# Fitting a nanobody to a bacterial deaminase

This site poses a problem of mixed chemistry. A helix carrying both acidic and basic side chains lies beside a strand that offers backbone hydrogen bonds and nonpolar patches, and a binder has to suit both surfaces at once. The target is a bacterial CMP/dCMP-type deaminase domain-containing protein, and the binder is a nanobody. Every structure and outcome here is a prediction, with no binding measurement behind it.

Target sequence: MNSFDIEQLKSAIAVARQAREHGNHPFGAILVDKNNQVLLSAENTVLTGHDCTGHAETNLVRMATQRYSSVELADCTLYSSTDPCAMCAGAIYWSGIKRVVFALSEIDLYEIVGPSPDHLYLPCREVFSHSQRKIEVLGPEPLLEKEAREVHSGFWTTA

Starting nanobody: QVQLQESGGGLEQPGGSLRLSCATSGVIGSILRVGWYRQAPGKQRELVATFFSDGNTNYADFVEGRFTISRDNAKNTVYLQMNGLRPEDTAVYYCHAVIARAGTYLADNYWGQGTQVTVSS

Here is the predicted structure of the unmutated complex.
Amino acid sequence: MNSFDIEQLKSAIAVARQAREHGNHPFGAILVDKNNQVLLSAENTVLTGHDCTGHAETNLVRMATQRYSSVELADCTLYSSTDPCAMCAGAIYWSGIKRVVFALSEIDLYEIVGPSPDHLYLPCREVFSHSQRKIEVLGPEPLLEKEAREVHSGFWTTA
Amino acid sequence: QVQLQESGGGLEQPGGSLRLSCATSGVIGSILRVGWYRQAPGKQRELVATFFSDGNTNYADFVEGRFTISRDNAKNTVYLQMNGLRPEDTAVYYCHAVIARAGTYLADNYWGQGTQVTVSS
């Protein structure tokens, strides 16, 4: 993971903070092109949108595929504050995006959230391992663990 | 329309100090990050420091604690305090802002025109 990836992950964590401030789950994602230009910024919208599919990565992919071809998206990187869930991994797969980078692992997330019947124990690496396409996955990033955890502080235990 | 106004460059001696300013105006939406890049003649543009909307920062390794980025929210201005200047810090310094548009997922990238920093050898 290079210094530009760290810059973009910090941006995704900042988007996660914005999602929380807007009344949603604290998850954020950005789409970045091969020139390190941020093309899209997406928040979780599950609560305000009344939409269980309103995850940051799925919202991002929905907008991305409306604006960019799969050839263009193959040169982009999706940065997420947190390990994409199985739903989001499927969306990413069909978008044509070939590089996914995340800060906080699914394991660390579930440690914060605690036990729930809503957990689907299927990380994006496992989903992509069933593909004949190569999708590069980088993460978690230990340097950002404290930052990525902090955006969840006080959210899940008091809500 | 978004505008970035840079200032504070100039000529300095090794070990000296300069403070760069980047004022943003005309923003519709939210500023995700504002930062500084630099480019010396014949070199690629490289990240120097960034201030993120959540208050976190990022510094390139070559900064080695010599530069500090900060934000004055009242003036919508990000500062780069540059101490311990070295001849290798000589470059054009560019402000860069990433802005998420209100009501959409679109992000816009803005670059300043650059301010020259020269450290005599």

Residues are numbered sequentially along each chain, not by an antibody scheme. The nanobody's CDR1 and CDR2 loops begin against the target helix running through E7, K10 and S11, while CDR3 follows the target from Q37 to S41. Each round alters the current lead, the best design up to that point.

## Round 1: N56L and T57I

Q: What happens when two polar CDR2 residues become hydrophobic?

A: N56L with T57I is predicted to weaken binding greatly. In the starting design, binder N56 hydrogen-bonds to target E147, and the backbone of binder T57 bonds to target K10. Leucine cannot replace the bond to E147, which may matter, but the variant has no reliable placement from which to read contacts.

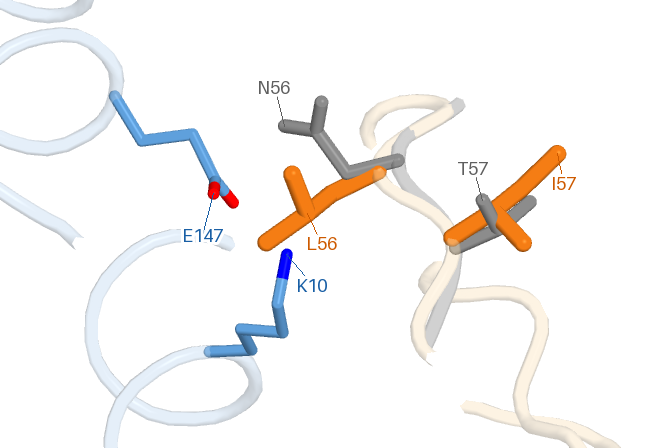
N56L and T57I are overlaid on the earlier pose near target K10 and E147, with old side chains gray, new ones orange and target residues blue. Throughout, dashed lines are the polar contacts of just the one model drawn; some don't hold up in repeat predictions, and the text doesn't count them.

## Round 2: F52W and Y105L

Q: How does a larger ring in CDR2 combine with a smaller side chain in CDR3?

A: The F52W, Y105L variant underperforms badly in silico. Binder F52 rests against target E7, K10 and S11, while binder Y105 pairs its backbone with target S41 and touches N59 and M63. The model cannot place the variant with confidence, and neither substitution can be blamed separately.

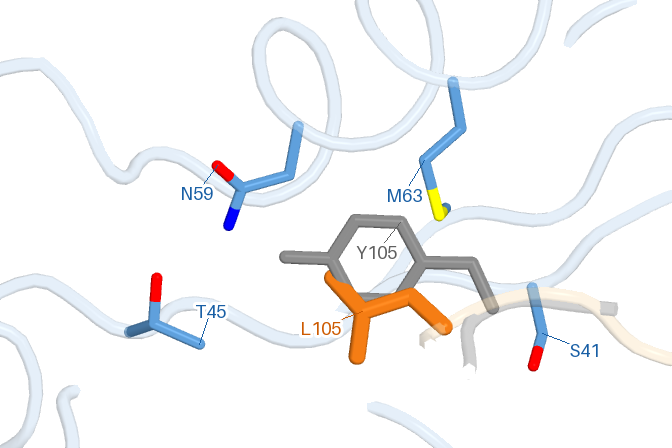
Y105L is shown with target S41, T45, N59 and M63.

## Round 3: A107L

Q: What does a longer nonpolar side chain do beside the target strand?

A: With A107L, the modelled interface improves, and this becomes the current lead. Leucine keeps alanine's backbone hydrogen bond to target L39 and its packing against V38 and L40, and also reaches S41. Binder Y105 meanwhile trades target N59 for L40. Fuller coverage of the strand plausibly explains the gain.

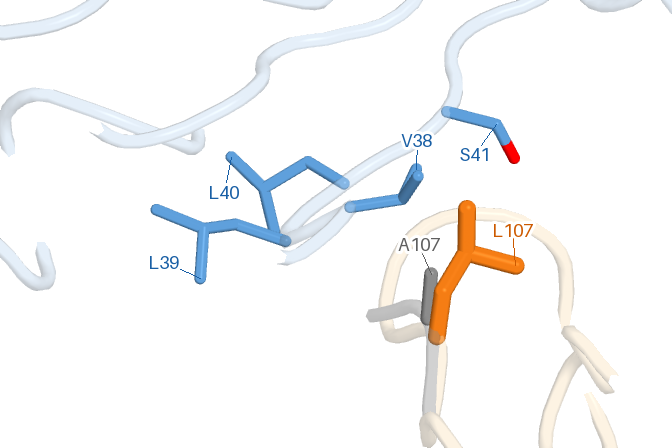
A107L is shown with target V38, L39, L40 and S41.

## Round 4: N58H and V98I

Q: How does the design respond to modest enlargements in CDR2 and CDR3?

A: N58H with V98I is far inferior by the score. Histidine retains asparagine's hydrogen bond to target E7 and contact with K10, and adds S3 and I6. Isoleucine touches target V38 as valine does. Elsewhere, packing is lost between binder Y105 and target L40, and between binder N109 and target Q37. These changes do not readily explain so large a drop.

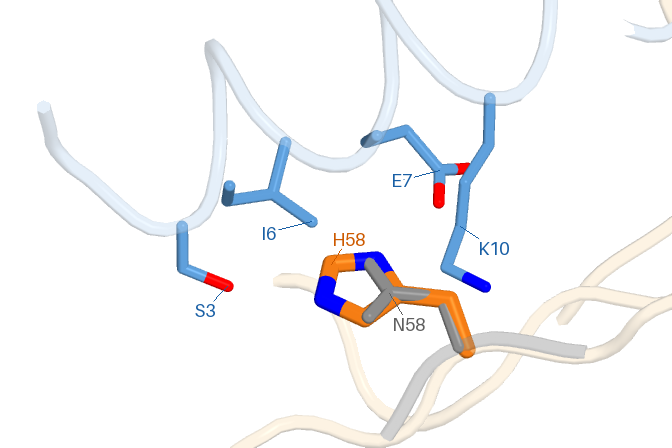
N58H is shown with target S3, I6, E7 and K10.

## Round 5: L32Y

Q: What follows when a CDR1 leucine becomes aromatic?

A: L32Y makes the nanobody much less likely to bind, by the model. Binder L32 lies against target S11 and V15, whereas the tyrosine variant finds no convincing position. The longer, rigid ring may be too bulky for this spot on the helix.

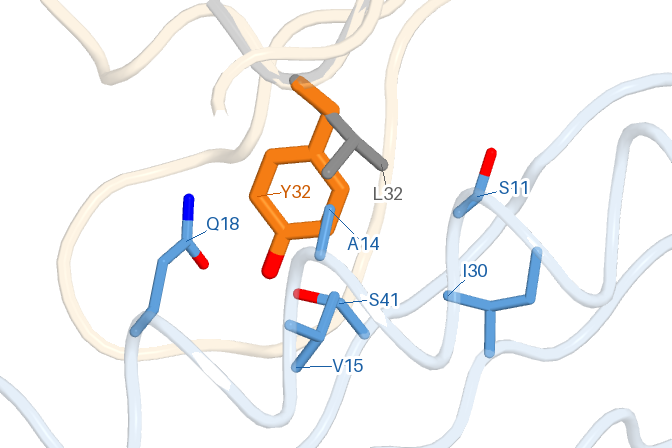
L32Y is overlaid on the earlier pose near target S11, A14, V15 and Q18.

## Round 6: F52Q and N56K

Q: How do an amide and a positive charge fare in CDR2?

A: The modelled interface deteriorates sharply with F52Q and N56K. Lysine could in principle pair with target E147, the neighbour of binder N56, but no dependable complex emerges to support that. Removing the ring that covers target E7, K10 and S11 is one possible cost.

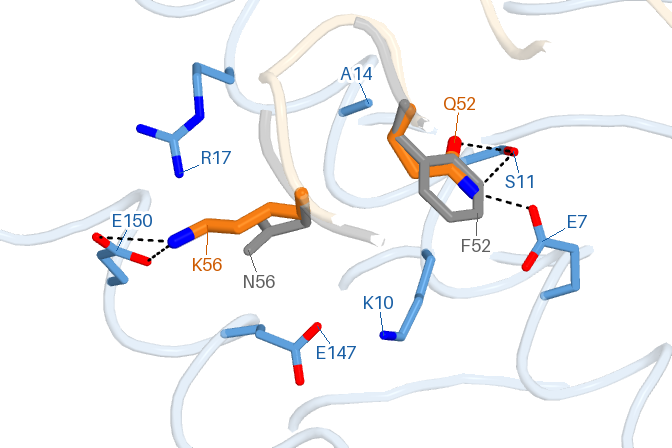
F52Q and N56K are shown with target E7, K10, S11 and E147.

## Round 7: L107R and N109Y

Q: What do arginine and tyrosine bring to CDR3?

A: Together, L107R and N109Y are predicted to weaken binding severely. Binder L107 covers target V38, L40 and S41, and binder N109 hydrogen-bonds to the backbone of target V38. The variant's placement is uncertain, but a charge on a largely nonpolar patch and the loss of the amide could both contribute.

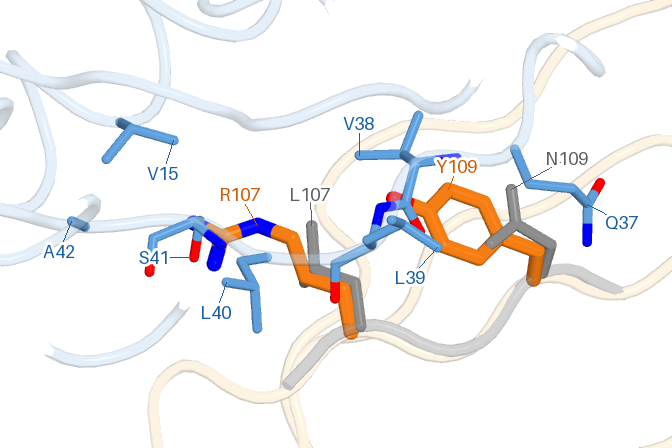
L107R and N109Y are overlaid on the earlier pose along target Q37 to A42.

## Round 8: L106F

Q: Does an aromatic ring beside target R67 make a difference?

A: L106F leaves predicted binding about the same and is not carried forward. Phenylalanine keeps leucine's contact with target R67 and adds L40, but binder Y105 loses its own contact with L40. One contact may simply offset the other.

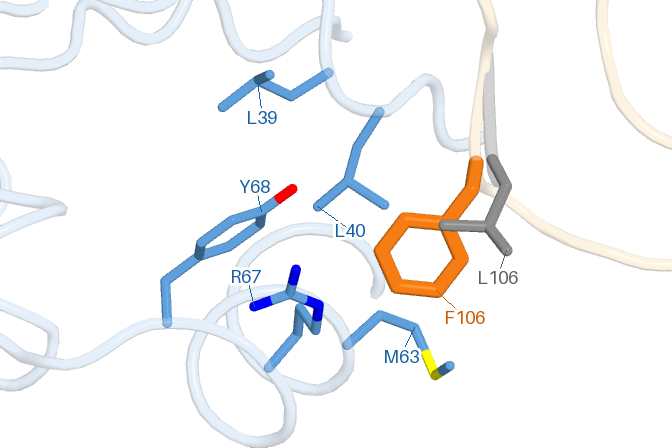
L106F is shown with target L40, M63 and R67.

## Round 9: L106E and L107A

Q: What if binder position 106 turns acidic while 107 returns to alanine?

A: L106E with L107A outperforms the current lead in silico and replaces it. Glutamate still lies against target R67 and now forms a salt bridge with it. Alanine gives up target S41 but keeps the backbone bond to L39, and binder Y105 returns from target L40 to N59. This design differs from the start only by L106E, so the charge pair is the likely source of its advantage.

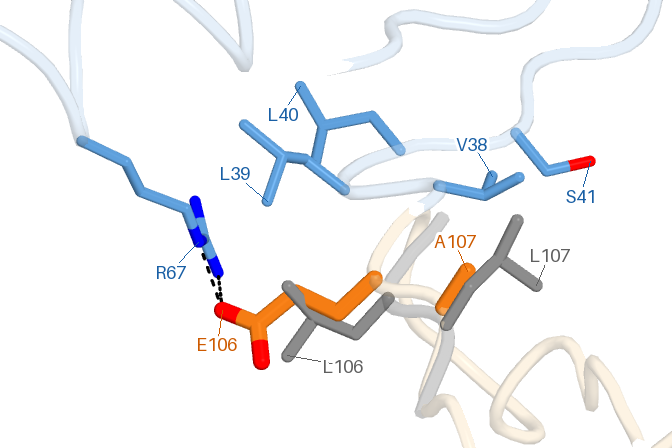
L106E and L107A are shown with target V38 to S41 and R67.

## Round 10: Y105D and N109D

Q: How does CDR3 respond to further negative charge?

A: By the score, Y105D with N109D is far inferior, and no trustworthy pose results. Aspartate probably cannot reproduce the packing of binder Y105 against target N59 and M63. Unlike binder N109, it also has no side-chain donor to offer the backbone of target V38.

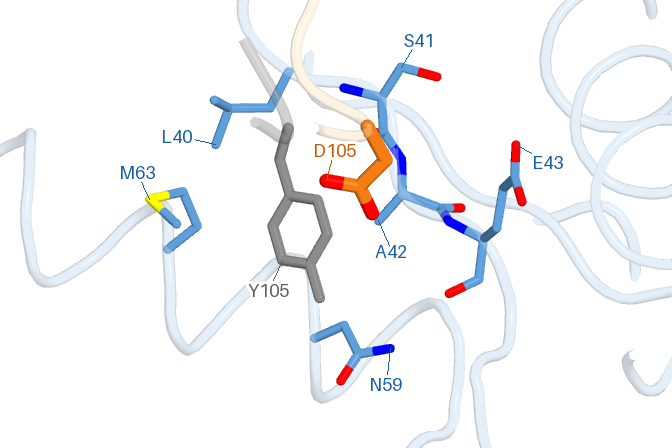
Y105D is overlaid on the earlier pose near target S41, E43, N59 and M63.

## Round 11: N58P and A107M

Q: What comes of pairing proline in CDR2 with methionine in CDR3?

A: N58P with A107M is much less likely to bind, by the model. Methionine extends alanine's packing to target L39 and S41, but proline loses the hydrogen bond to target E7. Binder L32, N56 and T57 also lose contacts with target V15, E147 and K10, respectively. Although binder Y37 gains a bond to E7, the disruption along the helix seems to dominate.

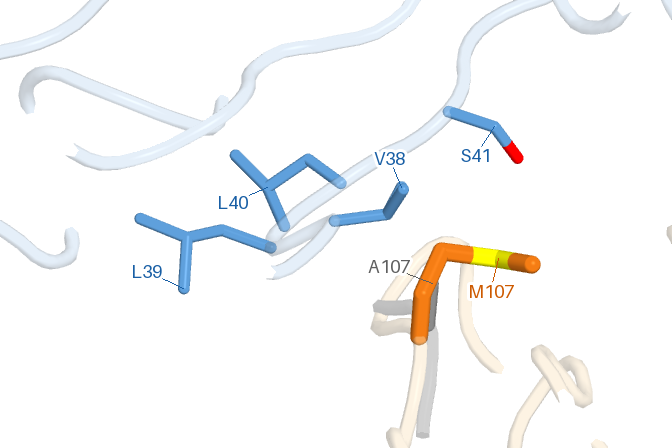
A107M is shown with target V38, L39, L40 and S41.

## Round 12: S53L

Q: What does a larger side chain do at the rim of the interface?

A: S53L performs about level with the current lead in silico, so serine stays. Binder S53 only grazes target A14 and Q18, whereas leucine settles against Q18. A nonpolar contact with a polar residue at the edge may be worth little.

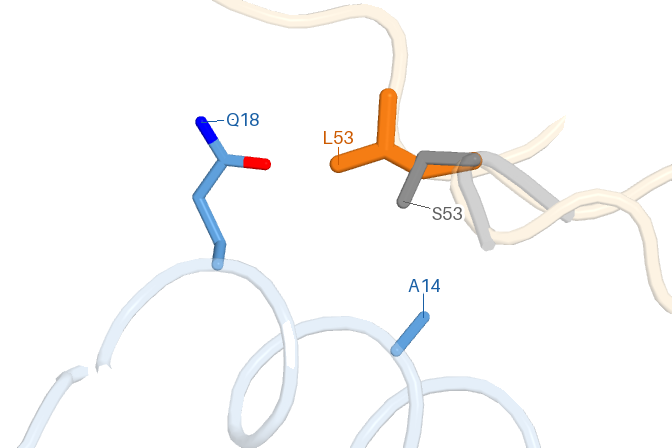
S53L is shown with target A14 and Q18.

## Round 13: E106D

Q: Does the length of the acidic side chain matter?

A: E106D makes little difference to predicted binding, and glutamate is retained. Aspartate loses the packing against target R67 but preserves the salt bridge. This suggests that charge matters more here than length.

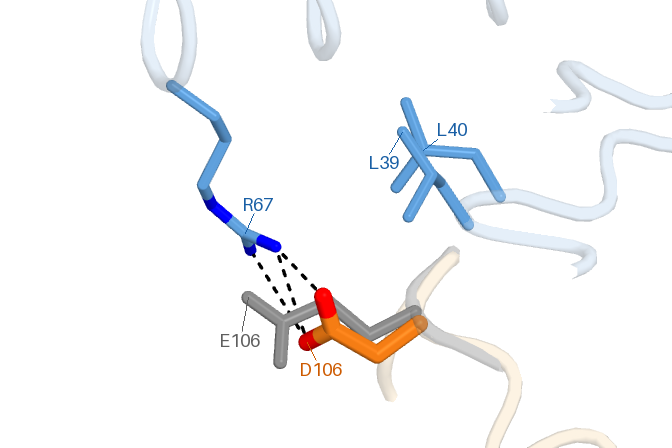
E106D is shown with target L39, L40 and R67.

## Round 14: R33E and T50Q

Q: What happens when two partners of target E7 change together?

A: Under R33E and T50Q, the modelled interface deteriorates greatly, leaving no credible arrangement. Binder R33 forms a salt bridge with target E7 and hydrogen-bonds to Q8 and S11, while binder T50 also bonds to E7. Reversing the charge probably turns attraction into repulsion, though the longer glutamine may contribute too.

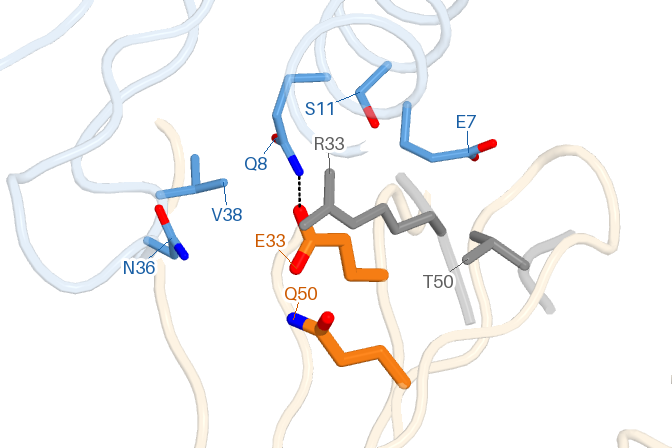
R33E and T50Q are shown with target E7, Q8 and S11.

## Round 15: N58D

Q: How does an acid fare between target E7 and K10?

A: N58D is predicted to weaken binding by a wide margin. Aspartate still touches target K10 but loses asparagine's hydrogen bond to E7. Since the two side chains have nearly the same shape, the likely cause is replacing a donor with a negative charge beside a carboxylate.

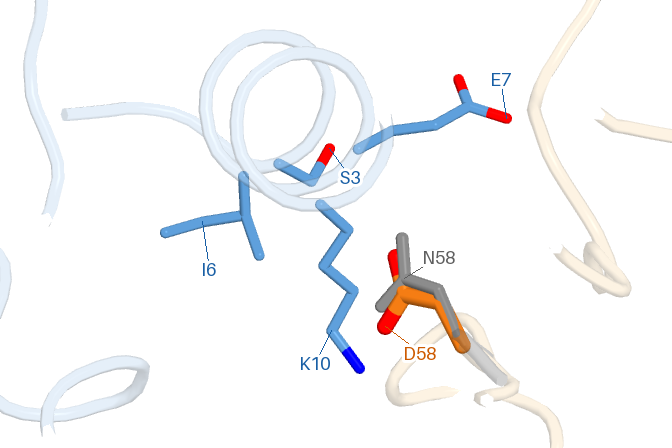
N58D is shown with target S3, I6, E7 and K10.

## Round 16: A100I and Y105L

Q: What do two branched aliphatic side chains do in CDR3?

A: A100I with Y105L is predicted to strengthen binding, and both enter the current lead. Binder A100 has no consistent target contact, but isoleucine reaches target S41. Leucine keeps tyrosine's backbone bond to S41 and contact with M63, and packs against S41 and A42 in place of N59. Binder A107 loses target L40. A closer fit around S41 may explain the gain, which belongs to the pair.

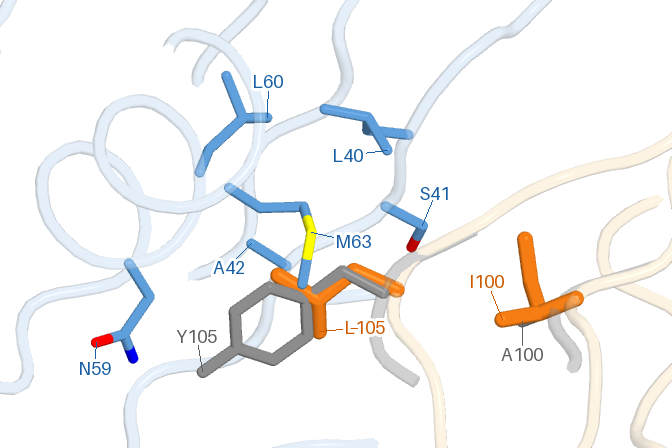
A100I and Y105L are shown with target S41, A42, N59 and M63.

## Round 17: F52L and T57E

Q: What is the effect of a smaller hydrophobe and an acid near target K10?

A: F52L with T57E underperforms in silico. Leucine keeps the contacts with target K10 and S11 but not E7, and glutamate makes only the backbone bond to K10 that threonine already provides. Binder T50 also loses its hold on E7, while binder Y37 gains a hydrogen bond there. Poorer packing around E7 is a plausible cause.

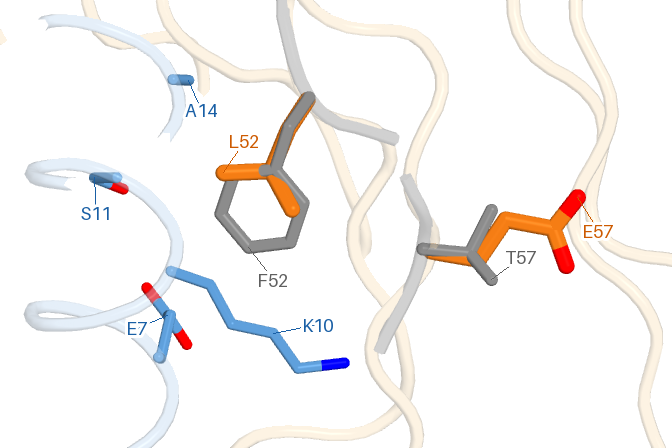
F52L and T57E are shown with target E7, K10, S11 and A14.

## Round 18: F52L and L105Y

Q: How does leucine at binder position 52 combine with tyrosine restored at 105?

A: F52L with L105Y is inferior by the score. Leucine again misses target E7, and tyrosine holds S41 but loses A42 and M63. Binder L32 and N56 lose packing against target V15 and E147. New contacts, including a hydrogen bond from binder W111 to target Q37, apparently do not compensate. Either substitution could be responsible.

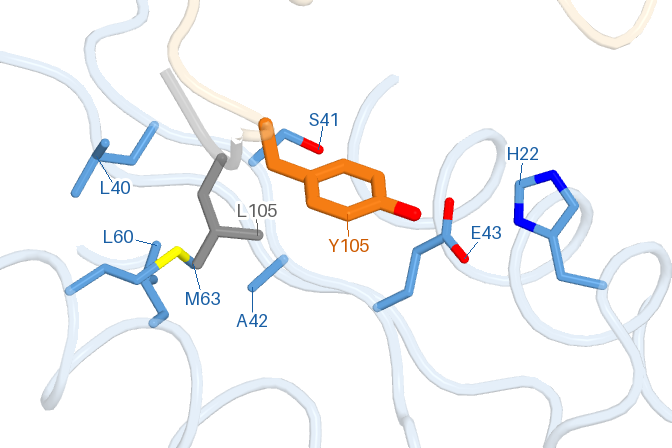
L105Y is shown with target L40, S41, A42 and M63.

## The final design: A100I, Y105L and L106E

The best design comes from round 16 and is far superior to the start by the score. Its interface is predicted with confidence, and all three substitutions lie in CDR3.

Final nanobody: QVQLQESGGGLEQPGGSLRLSCATSGVIGSILRVGWYRQAPGKQRELVATFFSDGNTNYADFVEGRFTISRDNAKNTVYLQMNGLRPEDTAVYYCHAVIIRAGTLEADNYWGQGTQVTVSS

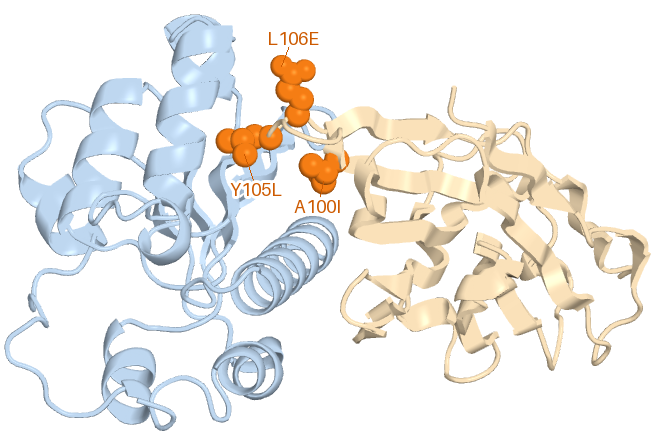
The whole final complex shows the target in pale blue and the binder in pale orange, with side chains that differ from the start as orange spheres.

## What this target wants from a binder

Along the helix, the predictions favor surrounding target E7 with a positive charge and hydrogen-bond donors, supplied by binder R33, T50 and N58. They also favor keeping leucine at binder position 32 and phenylalanine at 52 for packing, with N56 facing target E147 and the T57 backbone bonded to target K10.

Along the strand, they favor backbone pairing from binder positions 105 and 107 to target S41 and L39, plus an amide at binder 109. Isoleucine at 100 together with leucine at 105 suits this surface, and alanine or leucine fits at 107. Binder position 106 does best with an acid, glutamate or aspartate, opposite target R67.

The clearest things to avoid are an acid at binder position 58 and a bulky tyrosine at 32. Paired substitutions also argue, less directly, against reversing the charge of binder R33, replacing F52 or putting charges at 105 and 107. Extra contacts alone do not reliably strengthen predicted binding, and every favored design leaves the binder residues around target E7 unchanged.